# Designing a minibinder against peptide deformylase

The target is bacterial peptide deformylase.

Target sequence: MPAFPVILYPDPRLKMACESVGVVDDAVRQLIQDLLDTMDAGPPRTVGIAAPQIGAMTRVAIVDIGRNPKHEGLGHGYLALVNPTIVAHTGEQIGREGCLSLPDYTANIRRWERITVEALDPNGAPVRIESEGFEAVVLQHEIDHLDGILFLDRVANVKTDLFQRRKK

Starting binder sequence: MSRRERRRARRREILRELAEEEGLLPQTLEEVEAFLREEFGQDIDDLSDAQFVVVVRMRNQYLQQQRQ

The two are predicted to dock like this:
Amino acid sequence: MPAFPVILYPDPRLKMACESVGVVDDAVRQLIQDLLDTMDAGPPRTVGIAAPQIGAMTRVAIVDIGRNPKHEGLGHGYLALVNPTIVAHTGEQIGREGCLSLPDYTANIRRWERITVEALDPNGAPVRIESEGFEAVVLQHEIDHLDGILFLDRVANVKTDLFQRRKK
Amino acid sequence: MSRRERRRARRREILRELAEEEGLLPQTLEEVEAFLREEFGQDIDDLSDAQFVVVVRMRNQYLQQQRQ
Repeated sequence: MPAFPVILYPDPRLKMACESVGVVDDAVRQLIQDLLDTMDAGPPRTVGIAAPQIGAMTRVAIVDIGRNPKHEGLGHGYLALVNPTIVAHTGEQIGREGCLSLPDYTANIRRWERITVEALDPNGAPVRIESEGFEAVVLQHEIDHLDGILFLDRVANVKTDLFQRRKK
Repeated sequence: MSRRERRRARRREILRELAEEEGLLPQTLEEVEAFLREEFGQDIDDLSDAQFVVVVRMRNQYLQQQRQ
């Protein structure tokens, strides 16, 4: 049973910037666990989730691309990030993105190919992550959520880049 | 012509195309705008075109449910 239901577009909380964490404490660690529980209760192979997707307006996100076997062994594995900030970037790539908060849609989205992220871990220790490829796409997606930005905001051409999933 | 006017003209074209290609129930830009404001407290001018498409389809689904 998930700790919280996933917030769906067009709920206005998805379009609001989250507040930074001053101290990484037990409340923040509980939020990280709530995000994990929500991700585990949802669709298999979900690779990331951000706090506003469960209604917590706090700059916390989880990324773990290895949850999809296609990417096993790539990237940094499980990442729980507090106050993540992209401090450097190079290159461009196009990735196909979906989102728990938009279950009926995917889109082709342009992202930076390589990024450097600085953040705090669940113990408040600083971490610096150099990421590329699919993991960099997921990191940018989740950090966008913390800024109130959805992948829909980054669709260049609705006719060619936005896809609706077929439902039975 | 202002940026807003160009965006609204583009949005009317998107509505026409969605209706023709997907067979949506008739909708005007003004009706979608009112729906967004009344149901979600949001301004249509703050949406990307992709967000607009999603809202139009959502309202169409709502309208179809009312006809059942």

All structures and binding effects described here are computed predictions, not laboratory measurements.

1. Q: Does L47R+A50Q weaken or strengthen binding? A: It greatly weakens predicted binding. In the starting binder, loop residue L47 grazes target Y9, while A50, in helix 3, rests against target L152 and V155. The variant has no reliable placement on the target. Glutamine may be too large for the alanine's spot, but either replacement could be responsible.

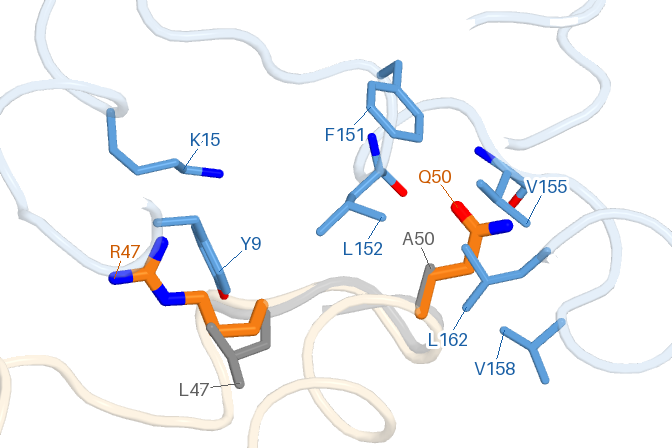
L47R+A50Q overlaid on the earlier pose, with old side chains gray, new ones orange, and target residues, including Y9, L152 and V155, blue. In every panel, a dashed line is a polar contact in that particular model; some don't hold up in repeat predictions, and the text doesn't count them.

2. Q: Is it correct to say that Q42H outperforms the running best? A: No, it is predicted to underperform. The binder's loop residue Q42 hydrogen-bonds to the backbone of target P10. Histidine keeps that bond and adds packing against target P10 and P12, while binder Q51 gains a hydrogen bond to target Y9. These contacts do not explain the decline.

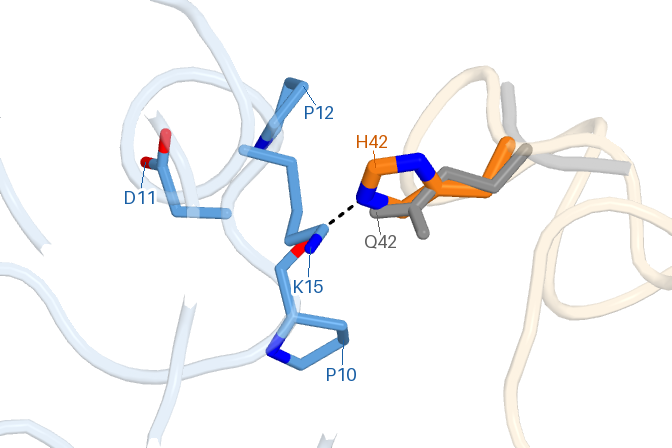
Q42H beside target P10, D11, P12 and K15.

3. Q: Does V55A+R57Y bring a gain in affinity? A: No, it reduces predicted affinity. Shortening binder V55 removes its contact with target Y9. Tyrosine at 57 lies against target Y105 and Q164 but lacks the arginine's hydrogen bond to Y105. Binder Q42 and S48 also lose their bonds to the target backbone. Any of these losses may contribute.

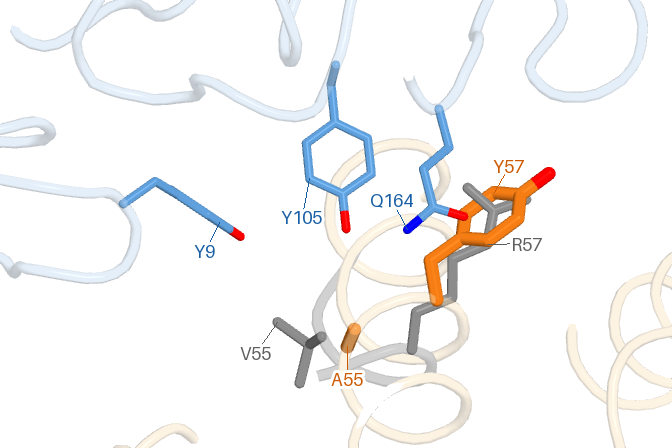
V55A+R57Y with target Y9, Y105 and Q164.

4. Q: How does A50F change affinity? A: It is predicted to lower it sharply. Binder A50 fits against target L152 and V155, whereas the variant yields no dependable bound structure. Phenylalanine is nonpolar like those neighbours, so the likely problem is bulk.

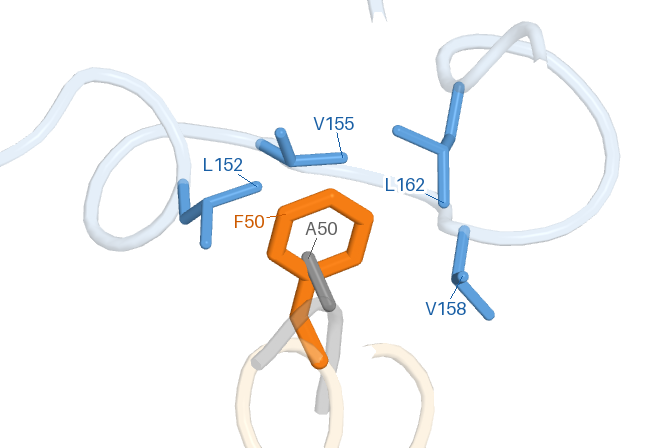
A50F among target L152, V155, V158 and L162.

5. Q: Suppose E17P were present. Would the design bind more poorly? A: Yes, far more poorly, by prediction. Binder E17 forms a salt bridge with target K159, and with proline the binding arrangement becomes uncertain. Proline removes the charge and also tends to break helices, so damage to helix 1 may matter as much as the bridge.

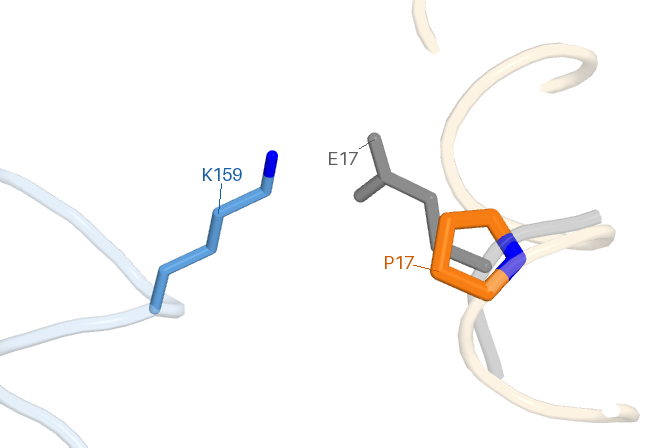
E17P superimposed on the earlier pose, near target K159.

6. Q: Where does V54I stand relative to the running best? A: Behind it in predicted binding. Binder V54, in helix 3, nestles against target Y9, Y105 and L152. Isoleucine meets the same residues, but binder R57 loses its packing against target Y105. The extra carbon may disturb an already close fit.

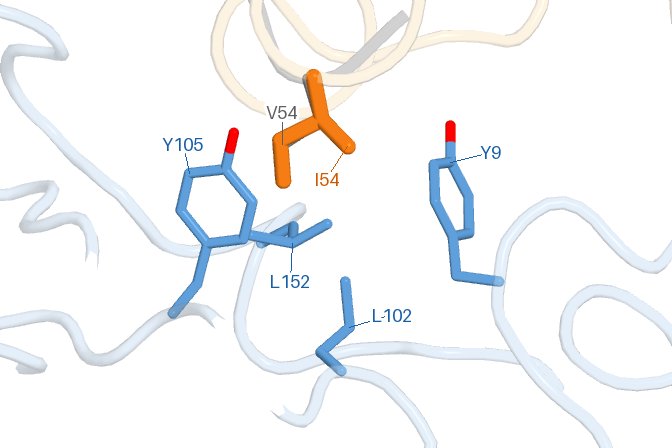
V54I with target Y9, L102, Y105 and L152.

7. Q: Does V54A weaken or strengthen binding? A: It weakens predicted binding severely, and the binder can no longer be placed reliably. Alanine probably cannot fill the space that valine occupies between target Y9, Y105 and L152, leaving their nonpolar surfaces poorly covered.

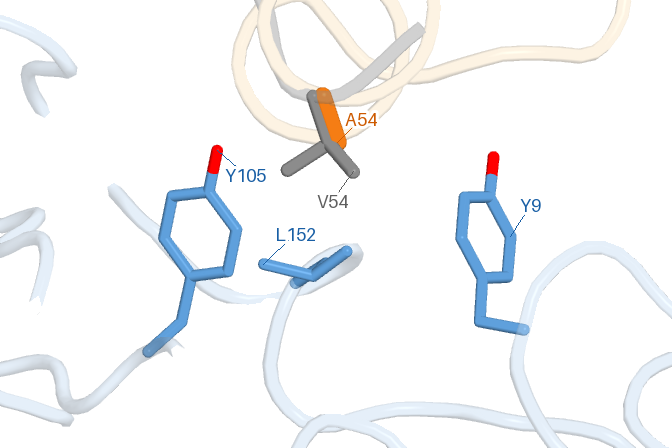
V54A overlaid on the earlier pose, with target Y9, Y105 and L152.

8. Q: Is it correct to say that A50R outperforms the running best? A: No, it is predicted to fall far short, and no convincing complex emerges. Arginine puts a long, charged side chain where a methyl group meets target L152 and V155. Both crowding and the cost of burying a charge are plausible reasons.

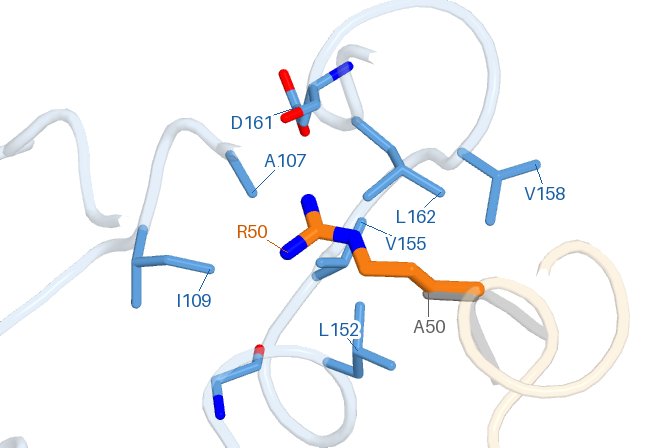
A50R laid onto the earlier pose, near target L152, V155, V158 and L162.

9. Q: Is R57I a gain-of-affinity replacement? A: No, computed affinity drops. Binder R57 both leans on target Y105 and hydrogen-bonds to it. Isoleucine touches target Y105 and Q164, but its side chain cannot form the bond. Packing alone seems an incomplete substitute here.

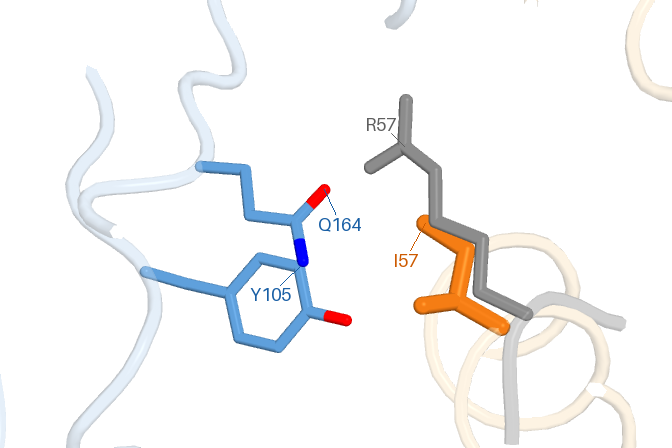
R57I beside target Y105 and Q164.

10. Q: How does V54L change affinity? A: It is expected to lower it greatly. Valine's fit against target Y9, Y105 and L152 gives way to an uncertain placement. Leucine is longer and branches farther from the backbone. Since isoleucine costs less than leucine or alanine, the site appears to favor both valine's size and its early branch.

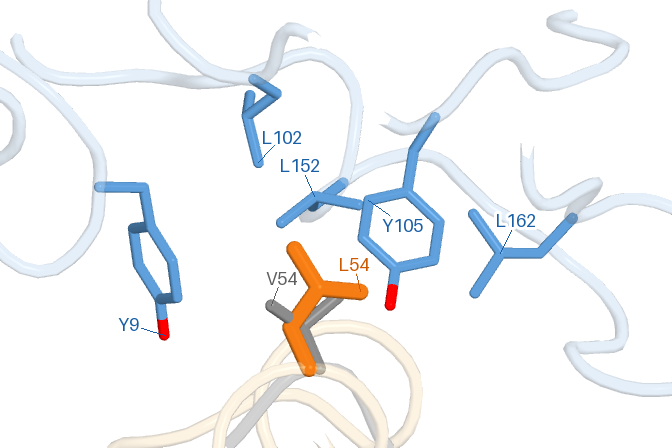
V54L among target Y9, L102, Y105, L152 and L162.

11. Q: Suppose A50N+M58L were present. Would this be a poorer binder? A: Yes, the prediction is a much poorer one, with no well-defined complex. In the running best, A50 meets target L152 and V155, and M58 meets target P10. Asparagine fits the pattern of larger residues faring badly at 50, though the effect of M58L cannot be separated.

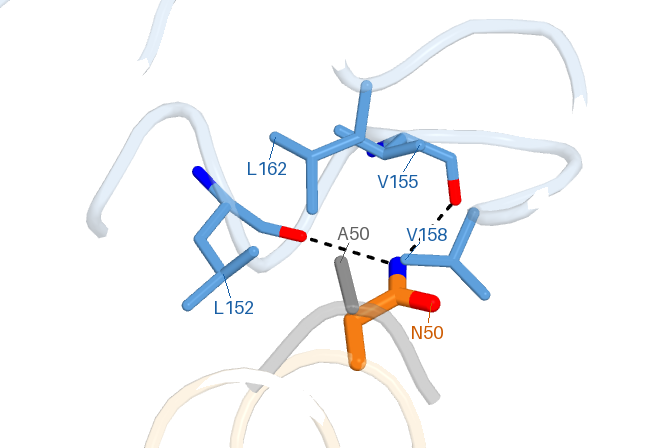
A50N with target L152, V155, V158 and L162.

12. Q: Where does S48N stand against the running best? A: Behind it in modelled binding. The binder's loop residue S48 hydrogen-bonds to the backbone of target L152. Asparagine bonds to the backbone of target D153 as well, but binder A50 loses contact with target L152. The added bond may come at the expense of nearby packing.

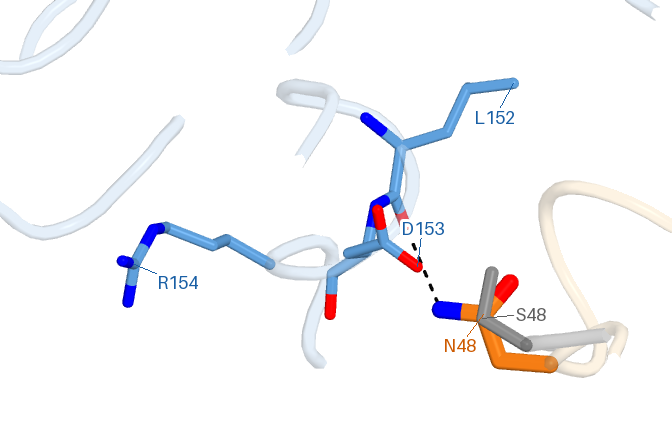
S48N beside target L152, D153 and R154.

13. Q: Does V53Q weaken or strengthen binding? A: It weakens computed binding by a wide margin. Binder V53, in helix 3, sits against target V158 and L162, and the variant has no trustworthy position on the target. A longer side chain with a polar tip probably suits this greasy patch poorly.

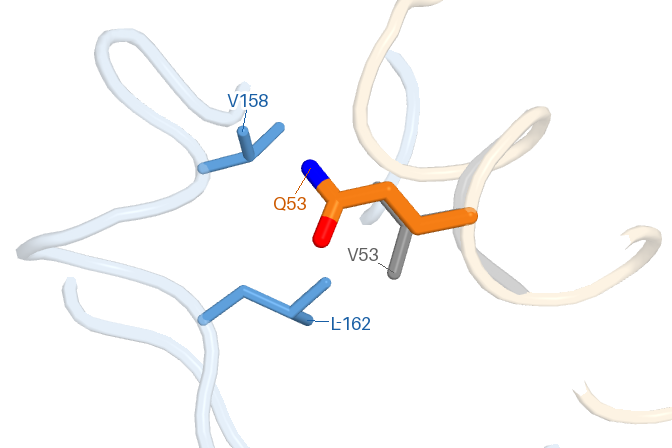
V53Q superimposed on the earlier pose, with target V158 and L162.

14. Q: Is it correct to say that L36F+R57H outperforms the running best? A: Yes, it is predicted to bind better, and it succeeds the starting design as the running best. In binder helix 2, L36 has no lasting target contact, whereas phenylalanine reaches target P10; aromatic rings often pair well with proline. Histidine at 57 keeps the hydrogen bond and packing with target Y105 and also touches Q164. Target Y9 gains a hydrogen bond with binder Q51 and contact with binder M58, although binder S48 loses its bond to the target backbone. Neither replacement can be credited alone.

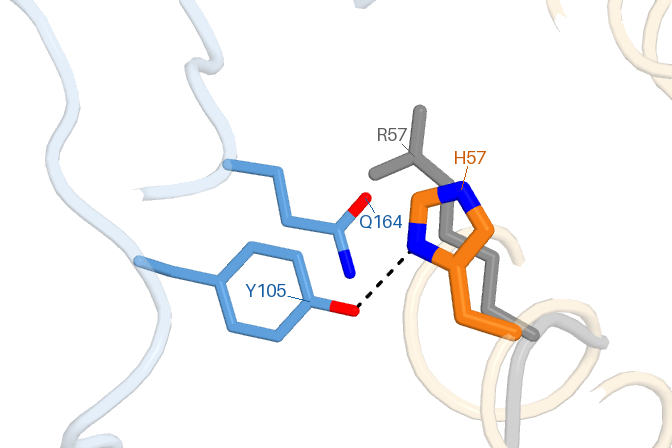
R57H with target Y105 and Q164.

15. Q: Does A50V+V55L bring a gain in affinity? A: No, predicted affinity falls steeply. Valine at 50 touches target V158 as well as L152 and V155, while position 55 only brushes target Y9 either way. Binder Q42 gains contact with target P12, and binder Q51 trades its hydrogen bond with target Y9 for one involving the backbone. However, binder V53 and H57 lose their packing against target L162 and Y105, respectively. Even modest bulk at 50 may shift helix 3, though V55L could contribute.

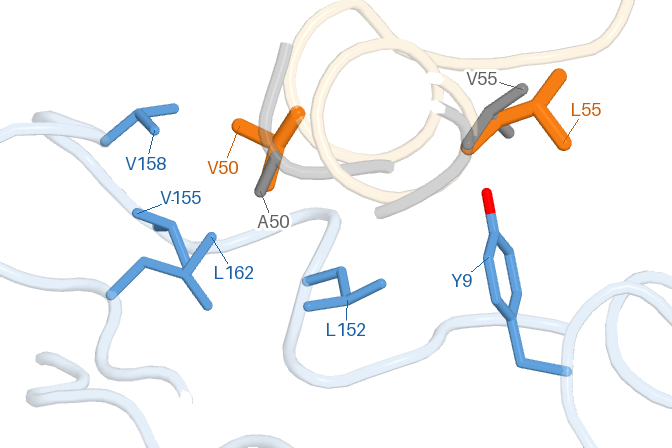
A50V+V55L near target Y9, L152, V155, V158 and L162.

16. Q: How does E17Q+Q51V change affinity? A: It is predicted to lower it greatly. Binder position 17 only skims target K159, before and after. Valine at 51 still touches target Y9 and L152 but gives up glutamine's hydrogen bonds to Y9 and D153. That loss may outweigh binder S48's added contacts with target L152 and D153, although E17Q also removes a charge.

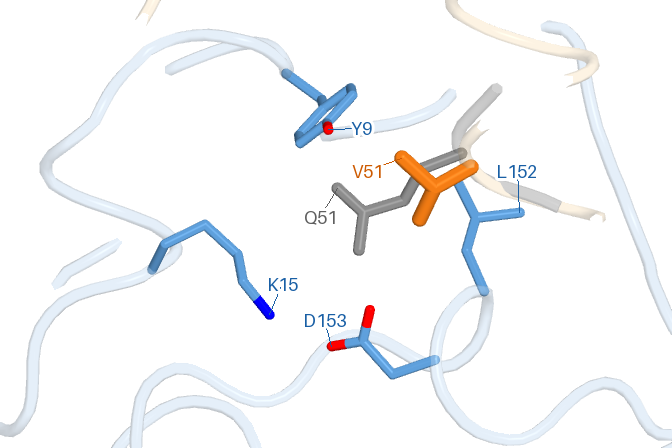
Q51V with target Y9, K15, L152 and D153.

17. Q: Suppose R11K were present. Would this be a poorer binder? A: No, it is predicted to be a better one, and R11K joins the running best. The replacement keeps a positive charge in binder helix 1. Neither side chain touches the target consistently, so the contacts do not explain the gain.

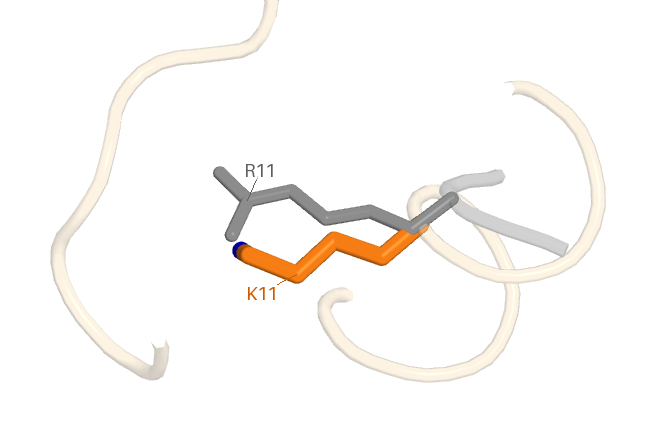
R11K, with no target residue near enough to be drawn.

18. Q: Where does Q51L stand relative to the running best? A: Ahead in predicted binding, so it is carried forward. Leucine gives up the hydrogen bonds to target Y9 and D153, keeps the packing with Y9 and L152, and reaches K15 and L150. Binder S48 gains packing with target D153, while binder V54 loses it with target L152. Broader nonpolar contact probably repays the lost bonds, which the shorter valine of trial 16 may be unable to do.

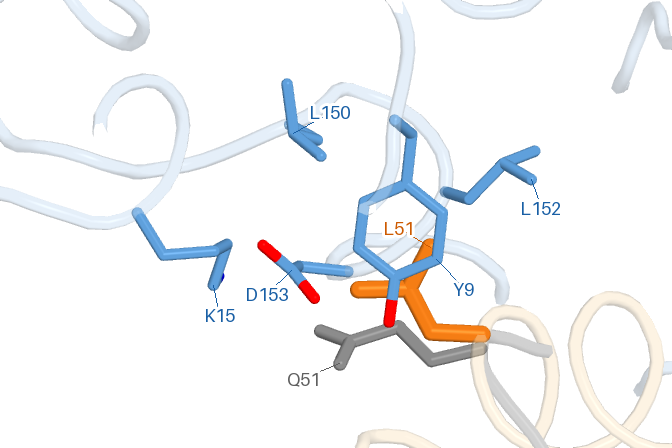
Q51L among target Y9, K15, L150, L152 and D153.

19. Q: Does S48I weaken or strengthen binding? A: It weakens predicted binding drastically. Binder S48 now lies against target D153 and hydrogen-bonds to it, while the variant cannot be positioned with confidence. Isoleucine is bulkier and lacks the hydroxyl, probably a poor match for a charged neighbour.

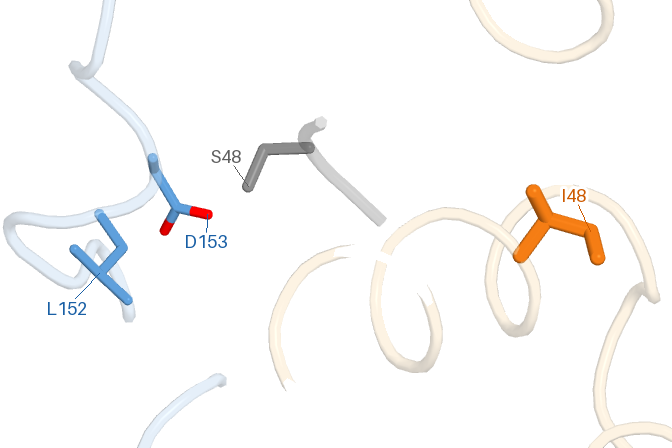
S48I overlaid on the earlier pose, beside target L152 and D153.

The best design overall comes from trial 18 and carries R11K+L36F+Q51L+R57H. It is predicted to bind far better than the starting design, with a confidently modelled interface.

Final binder sequence: MSRRERRRARKREILRELAEEEGLLPQTLEEVEAFFREEFGQDIDDLSDALFVVVVHMRNQYLQQQRQ

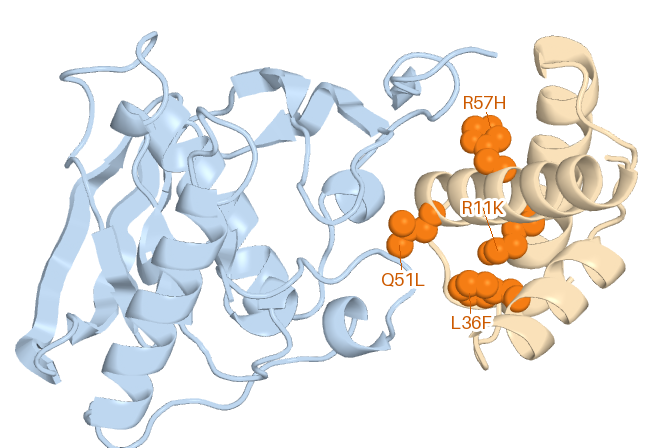
The final complex, with the target pale blue, the binder pale orange, and the side chains of R11K+L36F+Q51L+R57H as orange spheres.

Against this target, the predictions favor a closely fitted nonpolar face on binder helix 3. It has a tiny A50 against target L152 and V155, a longer L51 reaching target Y9, K15, L150 and L152, a nonpolar V53 against target V158 and L162, and a compact, branched V54 against target Y9, L102 and Y105. Binder F36, F40 and M58 cover target P10 with large nonpolar side chains, and M58 also meets target Y9.

Around that face, the predictions favor a few polar partners. Binder Q42 bonds to the backbone of target P10, the small S48 bonds to target D153, and H57 both packs against and bonds to target Y105. A binder glutamate, E21 in the final design, pairs with target K159.

The predictions argue against enlarging binder position 50, resizing 54, putting a long polar residue at 53, adding bulk at 48, giving up the hydrogen bond at 57, or placing proline within helix 1. Fit appears to matter more than added contacts, since several variants touch more of the target yet are predicted to bind less well.